# Mutating a minibinder against a MarR family protein

The target is a MarR family protein from Microbacterium.

Target sequence: MPRRVDHDADPAQLAFSATLRSSTMTSLMTLVQVWTSEDFQASMAVRAGVRIQSRDIPALLLLGLNGPMRPSELALALRVSGGTVSKIADRLVLGGFAARVAVATDARASRIALTRDGVAAATALFDEGERILAGLLDDWKPEELHSFSTMLGRVVDRVSAGPPE

Starting binder sequence: SEEEFERIYREFIRSVAREFREYARDVRRVLREAAAAAASGDEDEEEIAARTRRRIGMYGMLLLHRLRPVVQEYQRRMAEAAA

Predicted starting complex, target first:
């Protein structure tokens, strides 16, 4: 967002800028809601050949990214309660995607780790997501893809810095 | 009221920014690990790059999942304020 003194701003330009920001925010929220919806995630899992509830996918991804994690660490990273992470872990274990690995000196200090099937599942879900995205953008010109990636990166940088005054 | 809507919007933006900062931190860590792996010379450079792209993409998927409750809470609060 450009820095400027408001008393010099063209009212028409301000209205246009406000309209663009509102449209962009709505688009971002819509993308998040659609991509993470139960229907979209369930469809993606079916096409990837993975029997997993969409609510358990974030834990699967985190364990794939970070390796074995204590339940308390996983709960913190997921921003859920210890009871909720325990249920998530139970479903992942029942589904064959994870196992509890005991610490040699204290069995109560166990970690949750992906099995070989769990790693394959996380990879298949990621690959299906990439395939979907590639299909959505397959008729874009290379310069359009580059420009979009660059401008999206600028948005990420600005949002990460927090709202302007 | 307009003040209430503005406050809800500001709190929403702060929550989004927090999630993006965590994503950015994770990406920077992954890139540092890729640089260290390349410097060691123990792995093929193409394999390092492929693994790195995959990990960054998986953090992107995780970001979307972390943003969902933030968006849901914003929409809930806006609906309550409009009533």
């Amino acid at each position: 967002m450009p820095r400027r003194v408001d008393h010099d701003a063209d009212p028409a330009q301000l209205a246009f800028s406000a309209t663009l920001r509102s449209s962009t925010m709505t688009s971002l929220m819509t993308l998040v809601q659609v991509w993470t919806s139960e229907d979209f995630q369930a469809s993606m899992a079916v096409r990837a050949g993975v029997r997993i509830q969409s609510r358990d996918i974030p834990a699967l991804l985190l364990l794939g990214l970070n390796g074995p994690m204590r339940p308390s660490e996983l709960a913190l990273a997921l921003r859920v309660s210890g009871g909720t992470v325990s249920k998530i872990a139970d479903r992942l274990v029942l589904g064959g995607f994870a196992a509890r690995v005991a610490v040699a000196t204290d069995a109560r200090a166990s970690r949750i780790a992906l099995t070989r099937d769990g790693v394959a599942a996380a990879t298949a879900l990621f690959d299906e997501g990439e395939r979907i995205l590639a299909g959505l953008l397959d008729d874009w010109k290379p310069e359009e893809l580059h420009s979009f990636s660059t401008m999206l990166g600028r948005v990420v940088d600005r949002v990460s810095a927090g709202p302007p005054e | 009221s307009e003040e209430e809507f503005e406050r809800i919007y500001r709190e929403f933006i702060r929550s989004v920014a927090r999630e993006f900062r965590e994503y950015a931190r994770d990406v920077r860590r992954v890139l540092r690990e890729a640089a260290a792996a390349a410097a060691s010379g123990d792995e093929d450079e193409e394999e390092i790059a492929a693994r790195t792209r995959r990990r960054i993409g998986m953090y992107g998927m995780l970001l979307l999942h972390r943003l969902r409750p933030v968006v849901q809470e914003y929409q809930r609060r806006m609906a309550e304020a409009a009533a």

All structures here are computed, and every verdict on binding is a prediction drawn from their interfaces, not a measurement.

## Near the target's F126 and R79

Trial 1. Is R54E, in the binder's second helix, a gain, a loss or neutral for predicted binding?

Prediction: a gain. R54 packs on the target's F126 and forms a salt bridge with its D127. Glutamate gives up that bridge, but keeps the F126 contact and both packs against and hydrogen-bonds to the target's T123. The new fit against T123 seems to be worth more than the charge pair. This design becomes the parent, the best so far and the base for further mutations.

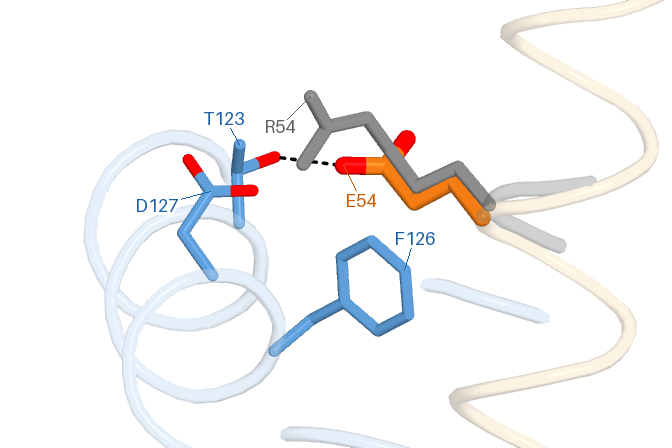
R54E beside the target's T123, F126 and D127, with the old side chain gray, the new one orange and target residues blue. Dashes in these pictures mark polar contacts in a single prediction; only those that persist from model to model count as bonds in the text.

Trial 2. Is it true that E19N, in the binder's first helix, leaves predicted binding unaffected?

Prediction: yes, essentially unaffected. The salt bridge from E19 to the target's R79 becomes a hydrogen bond from the uncharged asparagine. A polar partner may be enough here, perhaps because the binder's E22 also pairs with R79. The parent keeps E19.

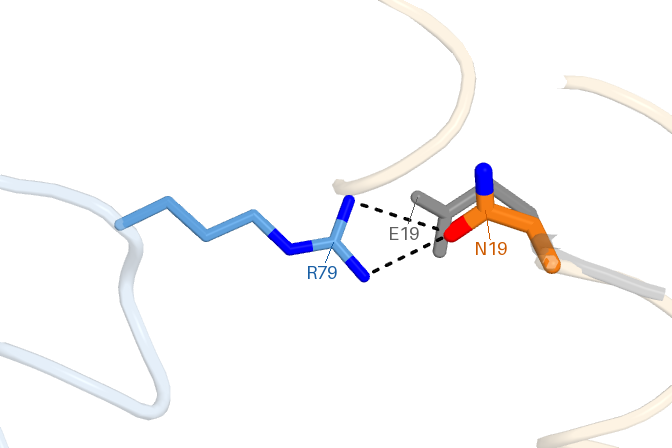
E19N with the target's R79.

## The target's helix around Q33, and the binder's N-terminal end

Trial 3. Before R68G and Q75A go on the order sheet together, do we expect them to hurt binding?

Prediction: yes, binding suffers badly. In the binder's second helix, R68 hydrogen-bonds to the backbone of the target's Q33 and to T36, and also packs on T36. Q75 makes another hydrogen bond to Q33. Glycine merely grazes V32 and T36, while alanine packs on the target's F16 instead.

The binder's V71 and Y74 also pick up F16, but its F12, H65 and Y74 lose contacts with the target's M25, T36 and M29, respectively. The lost hydrogen bonds are a plausible cause, though this trial cannot divide the blame between the mutations. Neither is kept.

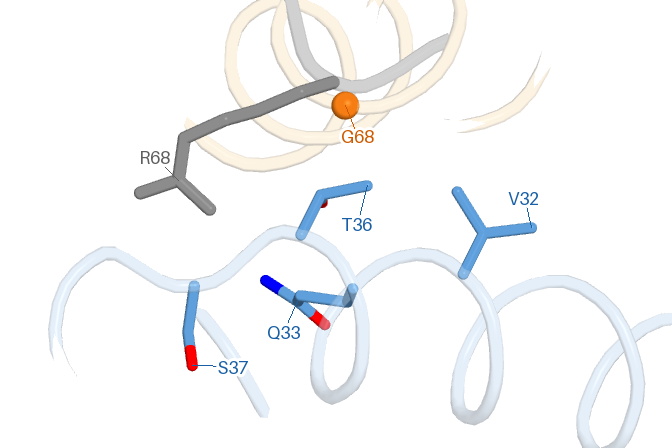
R68G with the target's V32, Q33, T36 and S37.

Trial 4. How should we label F5W, near the start of the binder's first helix: gain, loss or neutral?

Prediction: neutral. Neither phenylalanine nor tryptophan makes lasting contact with the target, so the larger ring presumably has nothing to add. F5 stays.

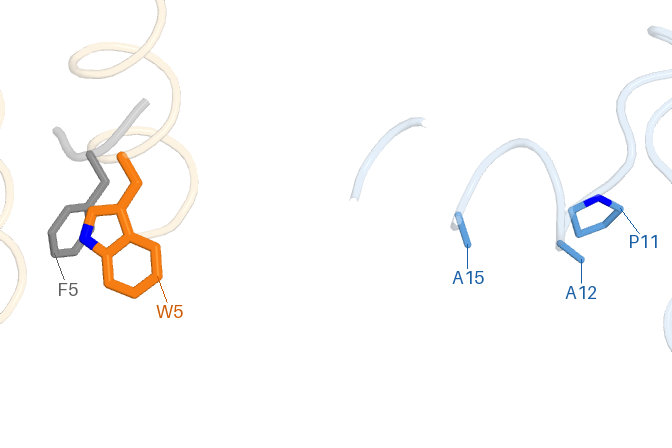
F5W with the target's P11, A12 and A15.

Trial 5. Would R68G on its own leave predicted binding where it is?

Prediction: no, binding drops sharply. Again the hydrogen bonds to the target's Q33 and T36 disappear, and the binder's neighboring H65 loses T36 as well. This mutation is therefore enough for a large loss even with Q75 present. Glycine has no side chain to reach the target, and its flexibility may also weaken the helix. The parent keeps R68.

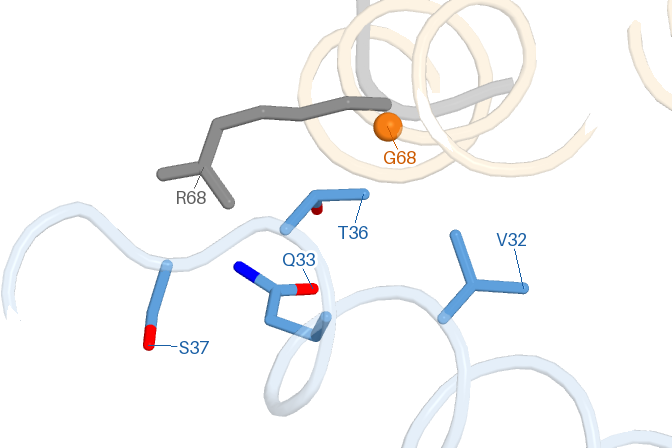
R68G, made alone, with the target's V32, Q33, T36 and S37.

Trial 6. Suppose we order L67A and V71I together, both in the binder's second helix. Is that expected to hurt binding?

Prediction: no, it helps. L67 packs on the target's V32, which the smaller alanine hardly reaches. One turn along, V71 packs on the target's M29 and Q33, and isoleucine, one carbon larger, covers both and V32 too. Elsewhere, the binder's Y23 gains the target's V156 and its F12 loses M29.

Position 71 thus takes over the V32 contact, which may let the helices fit together better. Neither mutation is tried alone, so the credit belongs to the pair. Both enter the new parent.

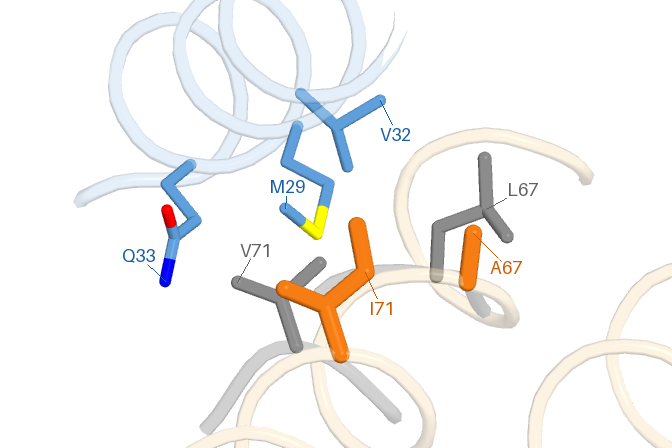
L67A and V71I with the target's M29, V32 and Q33.

## Around the target's Q41 and M25

Trial 7. Do Y9F in the binder's first helix and H65F in its second add up to a predicted gain, a loss or no change?

Prediction: a large loss. Position 9 only brushes the target's M25 with either ring. H65, however, packs on the target's T36, Q41 and P58 and hydrogen-bonds to Q41. Phenylalanine packs on Q41, I57 and P58, but loses T36 and has no polar atom for that bond. Suspicion falls on position 65, although two things have changed at once. The parent stands.

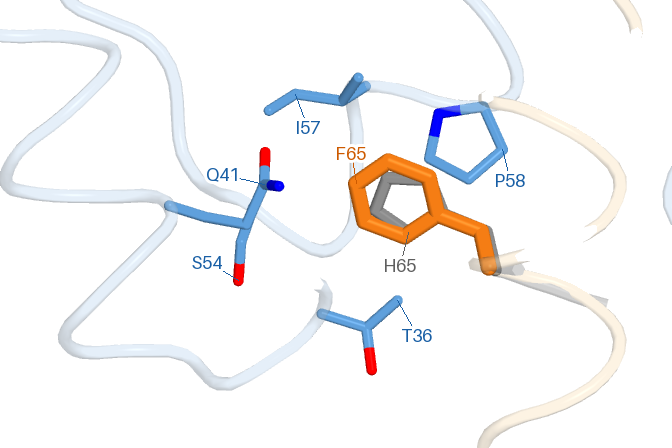
H65F with the target's T36, Q41, S54, I57 and P58.

Trial 8. Is it true that Y9F alone makes no difference to predicted binding?

Prediction: yes, it makes almost none. Without the hydroxyl, the ring goes from brushing the target's M25 to packing on it, while the binder's F20 loses a backbone hydrogen bond with the target's S160. This points to H65F as the likely source of the loss in trial 7, and suggests that the site needs histidine's polar ring. Y9 stays.

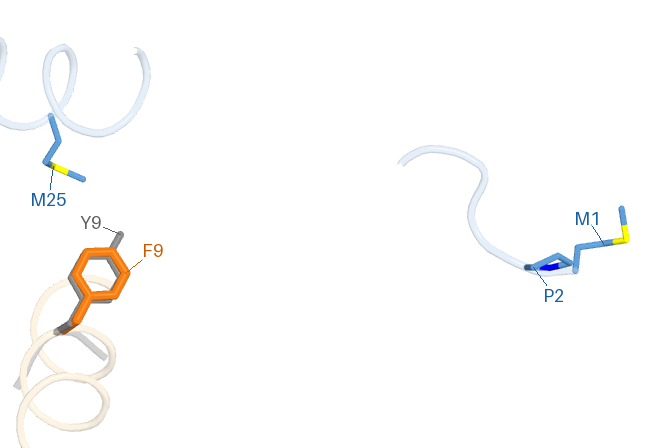
Y9F with the target's M1, P2 and M25.

## From the target's T123 to its L65 and R79

Trial 9. If E54G goes on the order sheet, should we expect binding to suffer?

Prediction: yes, severely. The binder's E54 sits near the like charge of the target's D127, and glycine removes that repulsion. It also removes the hydrogen bond and packing with T123, leaving only a faint touch on F126. Arginine and glutamate both reach F126, and glutamate adds T123, so these contacts appear to matter more than the nearby charge. Glycine may loosen the helix too. E54 stays.

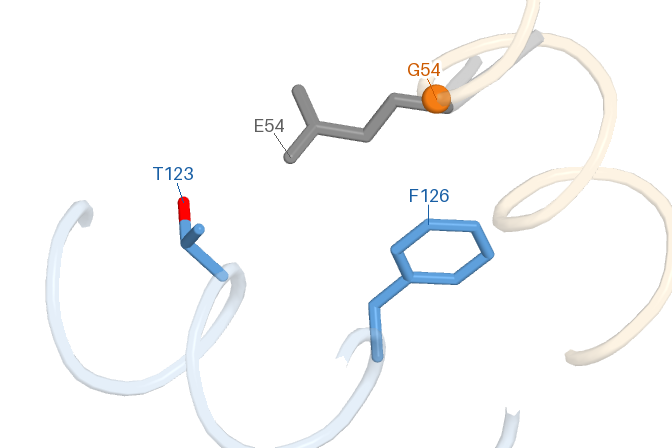
E54G with the target's T123 and F126.

Trial 10. Which label fits R66F, in the binder's second helix: gain, loss or neutral?

Prediction: gain. R66 hydrogen-bonds to the backbone of the target's A77, but brings its positive charge close to the target's R79. Phenylalanine gives up the bond and packs on L78 and R79. A flat, uncharged ring can lie against both a leucine and the long arginine side chain, which probably suits this spot better than a second positive charge. Although the binder's Y23 loses the target's V156 and its H65 loses T36, this design becomes the parent.

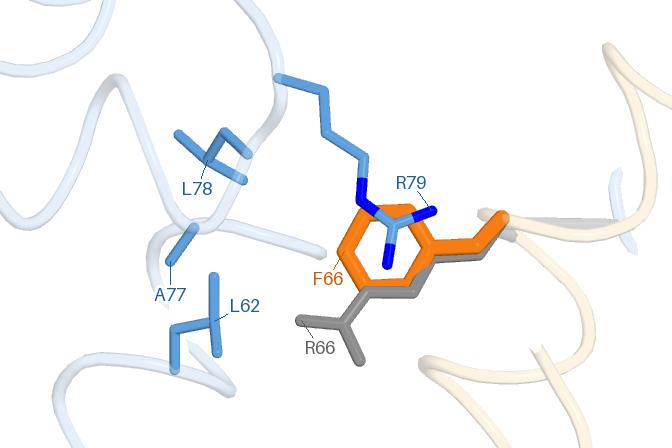
R66F with the target's L62, A77, L78 and R79.

Trial 11. Would F66M, one hydrophobic side chain for another, leave predicted binding unaffected?

Prediction: no, binding falls steeply. Methionine keeps the target's L78 but loses R79. Packing also thins along the helix, as the binder's E54 stops packing on the target's T123, and its M58 and L62 lose L61. Methionine is uncharged too, so removing arginine's charge seems not to be the whole story of trial 10. The ring's breadth and rigidity probably count. F66 stays.

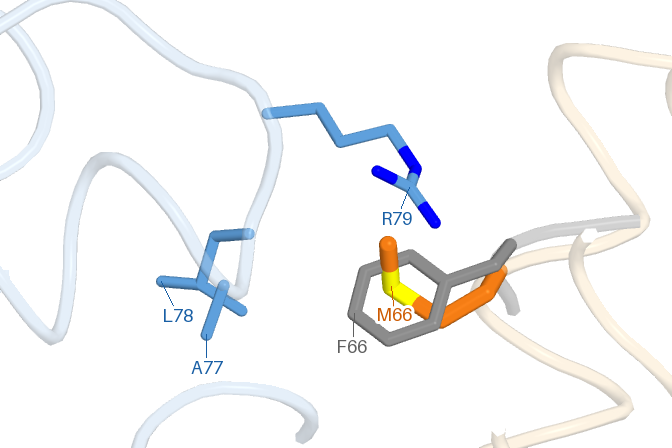
F66M with the target's A77, L78 and R79.

Trial 12. Before we order R55N, in the binder's second helix, is it expected to hurt binding?

Prediction: yes, badly. R55 packs on the target's L65 and hydrogen-bonds to its backbone. With asparagine, the model cannot place the binder reliably, so there are no new contacts to interpret. A plausible reading is that asparagine is too short to do both jobs, and it is also less comfortable in a helix. The parent keeps R55.

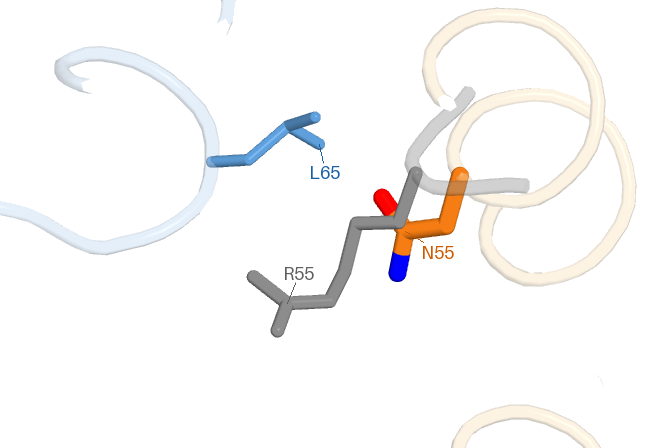
R55N with the target's L65.

Trial 13. Does E22D, in the binder's first helix, count as a gain, a loss or neutral?

Prediction: neutral. Aspartate is one carbon shorter than glutamate, yet still forms the salt bridge with the target's R79. That arginine lies in a loop and may be able to meet either length. E22 stays.

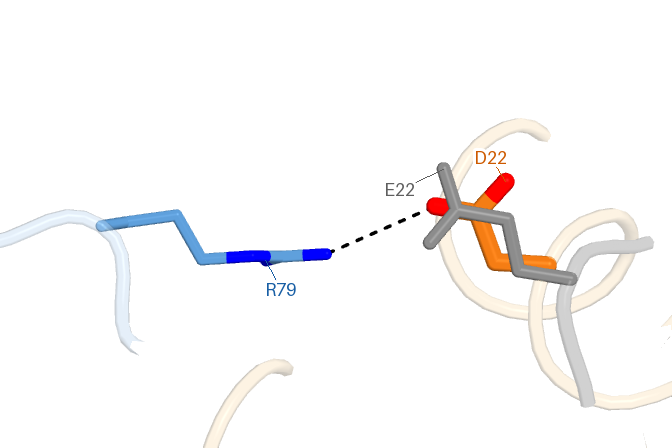
E22D with the target's R79.

## Along the target's M29 to T36

Trial 14. Is it true that R68L leaves predicted binding unchanged?

Prediction: no, binding drops. Leucine packs on the target's Q33, but cannot make arginine's hydrogen bonds to the Q33 backbone and T36, and it loses the packing on T36. The drop is milder than glycine's on an earlier parent. Bulk and a helix-friendly side chain may recover something, but apparently cannot replace the polar tip. R68 stays.

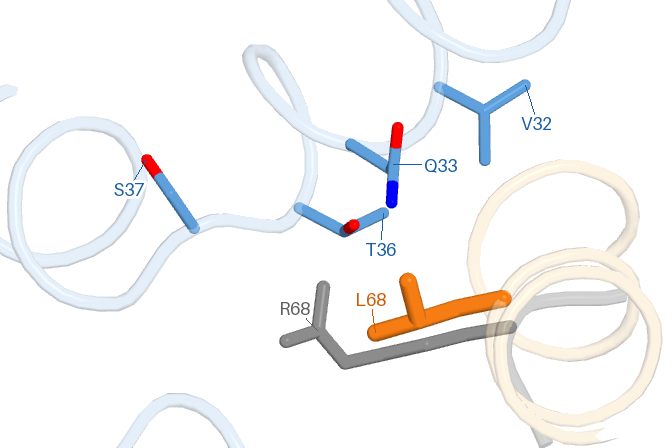
R68L with the target's V32, Q33, T36 and S37.

Trial 15. With R68H and I71R on the order sheet together, should we expect binding to be hurt?

Prediction: yes, greatly. In the parent, R68 bonds to the target's Q33 and T36, and I71 packs on M29, V32 and Q33. The double mutant yields no trustworthy bound arrangement, so its contacts cannot explain the result. Histidine may be too short for arginine's bonds, and the new arginine would put a charge against a largely hydrophobic patch. Either or both could be responsible, and neither is kept.

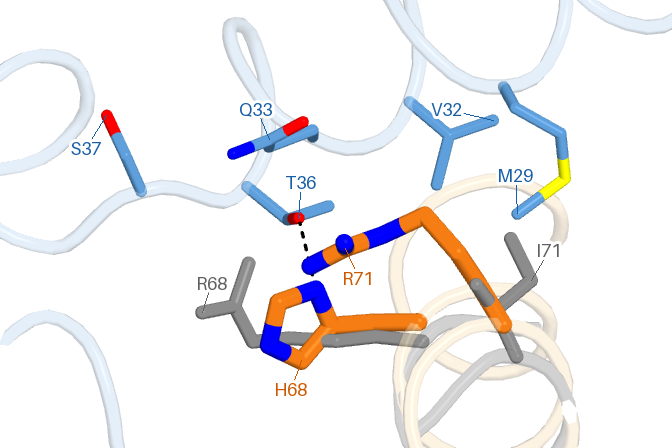
R68H and I71R with the target's M29, V32, Q33, T36 and S37.

## What this target wants from a binder

The best design is the one from trial 10, carrying R54E, R66F, L67A and V71I. It is predicted to bind far better than the starting design, and its interface is modelled with confidence.

Final binder sequence: SEEEFERIYREFIRSVAREFREYARDVRRVLREAAAAAASGDEDEEEIAARTRERIGMYGMLLLHFARPVIQEYQRRMAEAAA

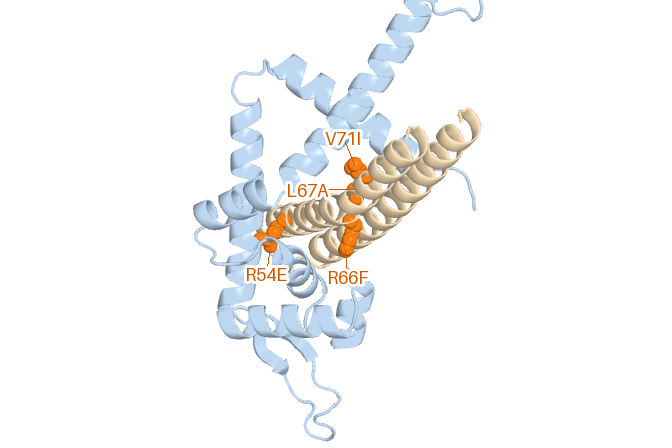
The whole final complex, with the target pale blue, the binder pale orange and the side chains that differ from the start as orange spheres.

The predictions favor a second helix that combines hydrophobic packing with well-placed hydrogen bonds. Its polar anchors are glutamate at 54 for the target's T123, arginine at 55 for the L65 backbone, arginine at 68 for Q33 and T36, and probably histidine at 65 for Q41. They favor an aromatic ring at 66 against the target's L78 and R79, and isoleucine at 71, paired with alanine at 67, over M29, V32 and Q33. The binder's M58, M61 and L62 pack on the target's hydrophobic surface around L61 and F126 in the model, though no trial changes them.

The first helix looks more tolerant where tested. Positions 5 and 9 accept another aromatic residue, and the target's R79 is served about equally by asparagine at 19 or aspartate at 22.

The predictions argue against glycine at 54 or 68, asparagine at 55, leucine at 68, methionine or a return to arginine at 66, the R68H and I71R pair, and probably phenylalanine at 65.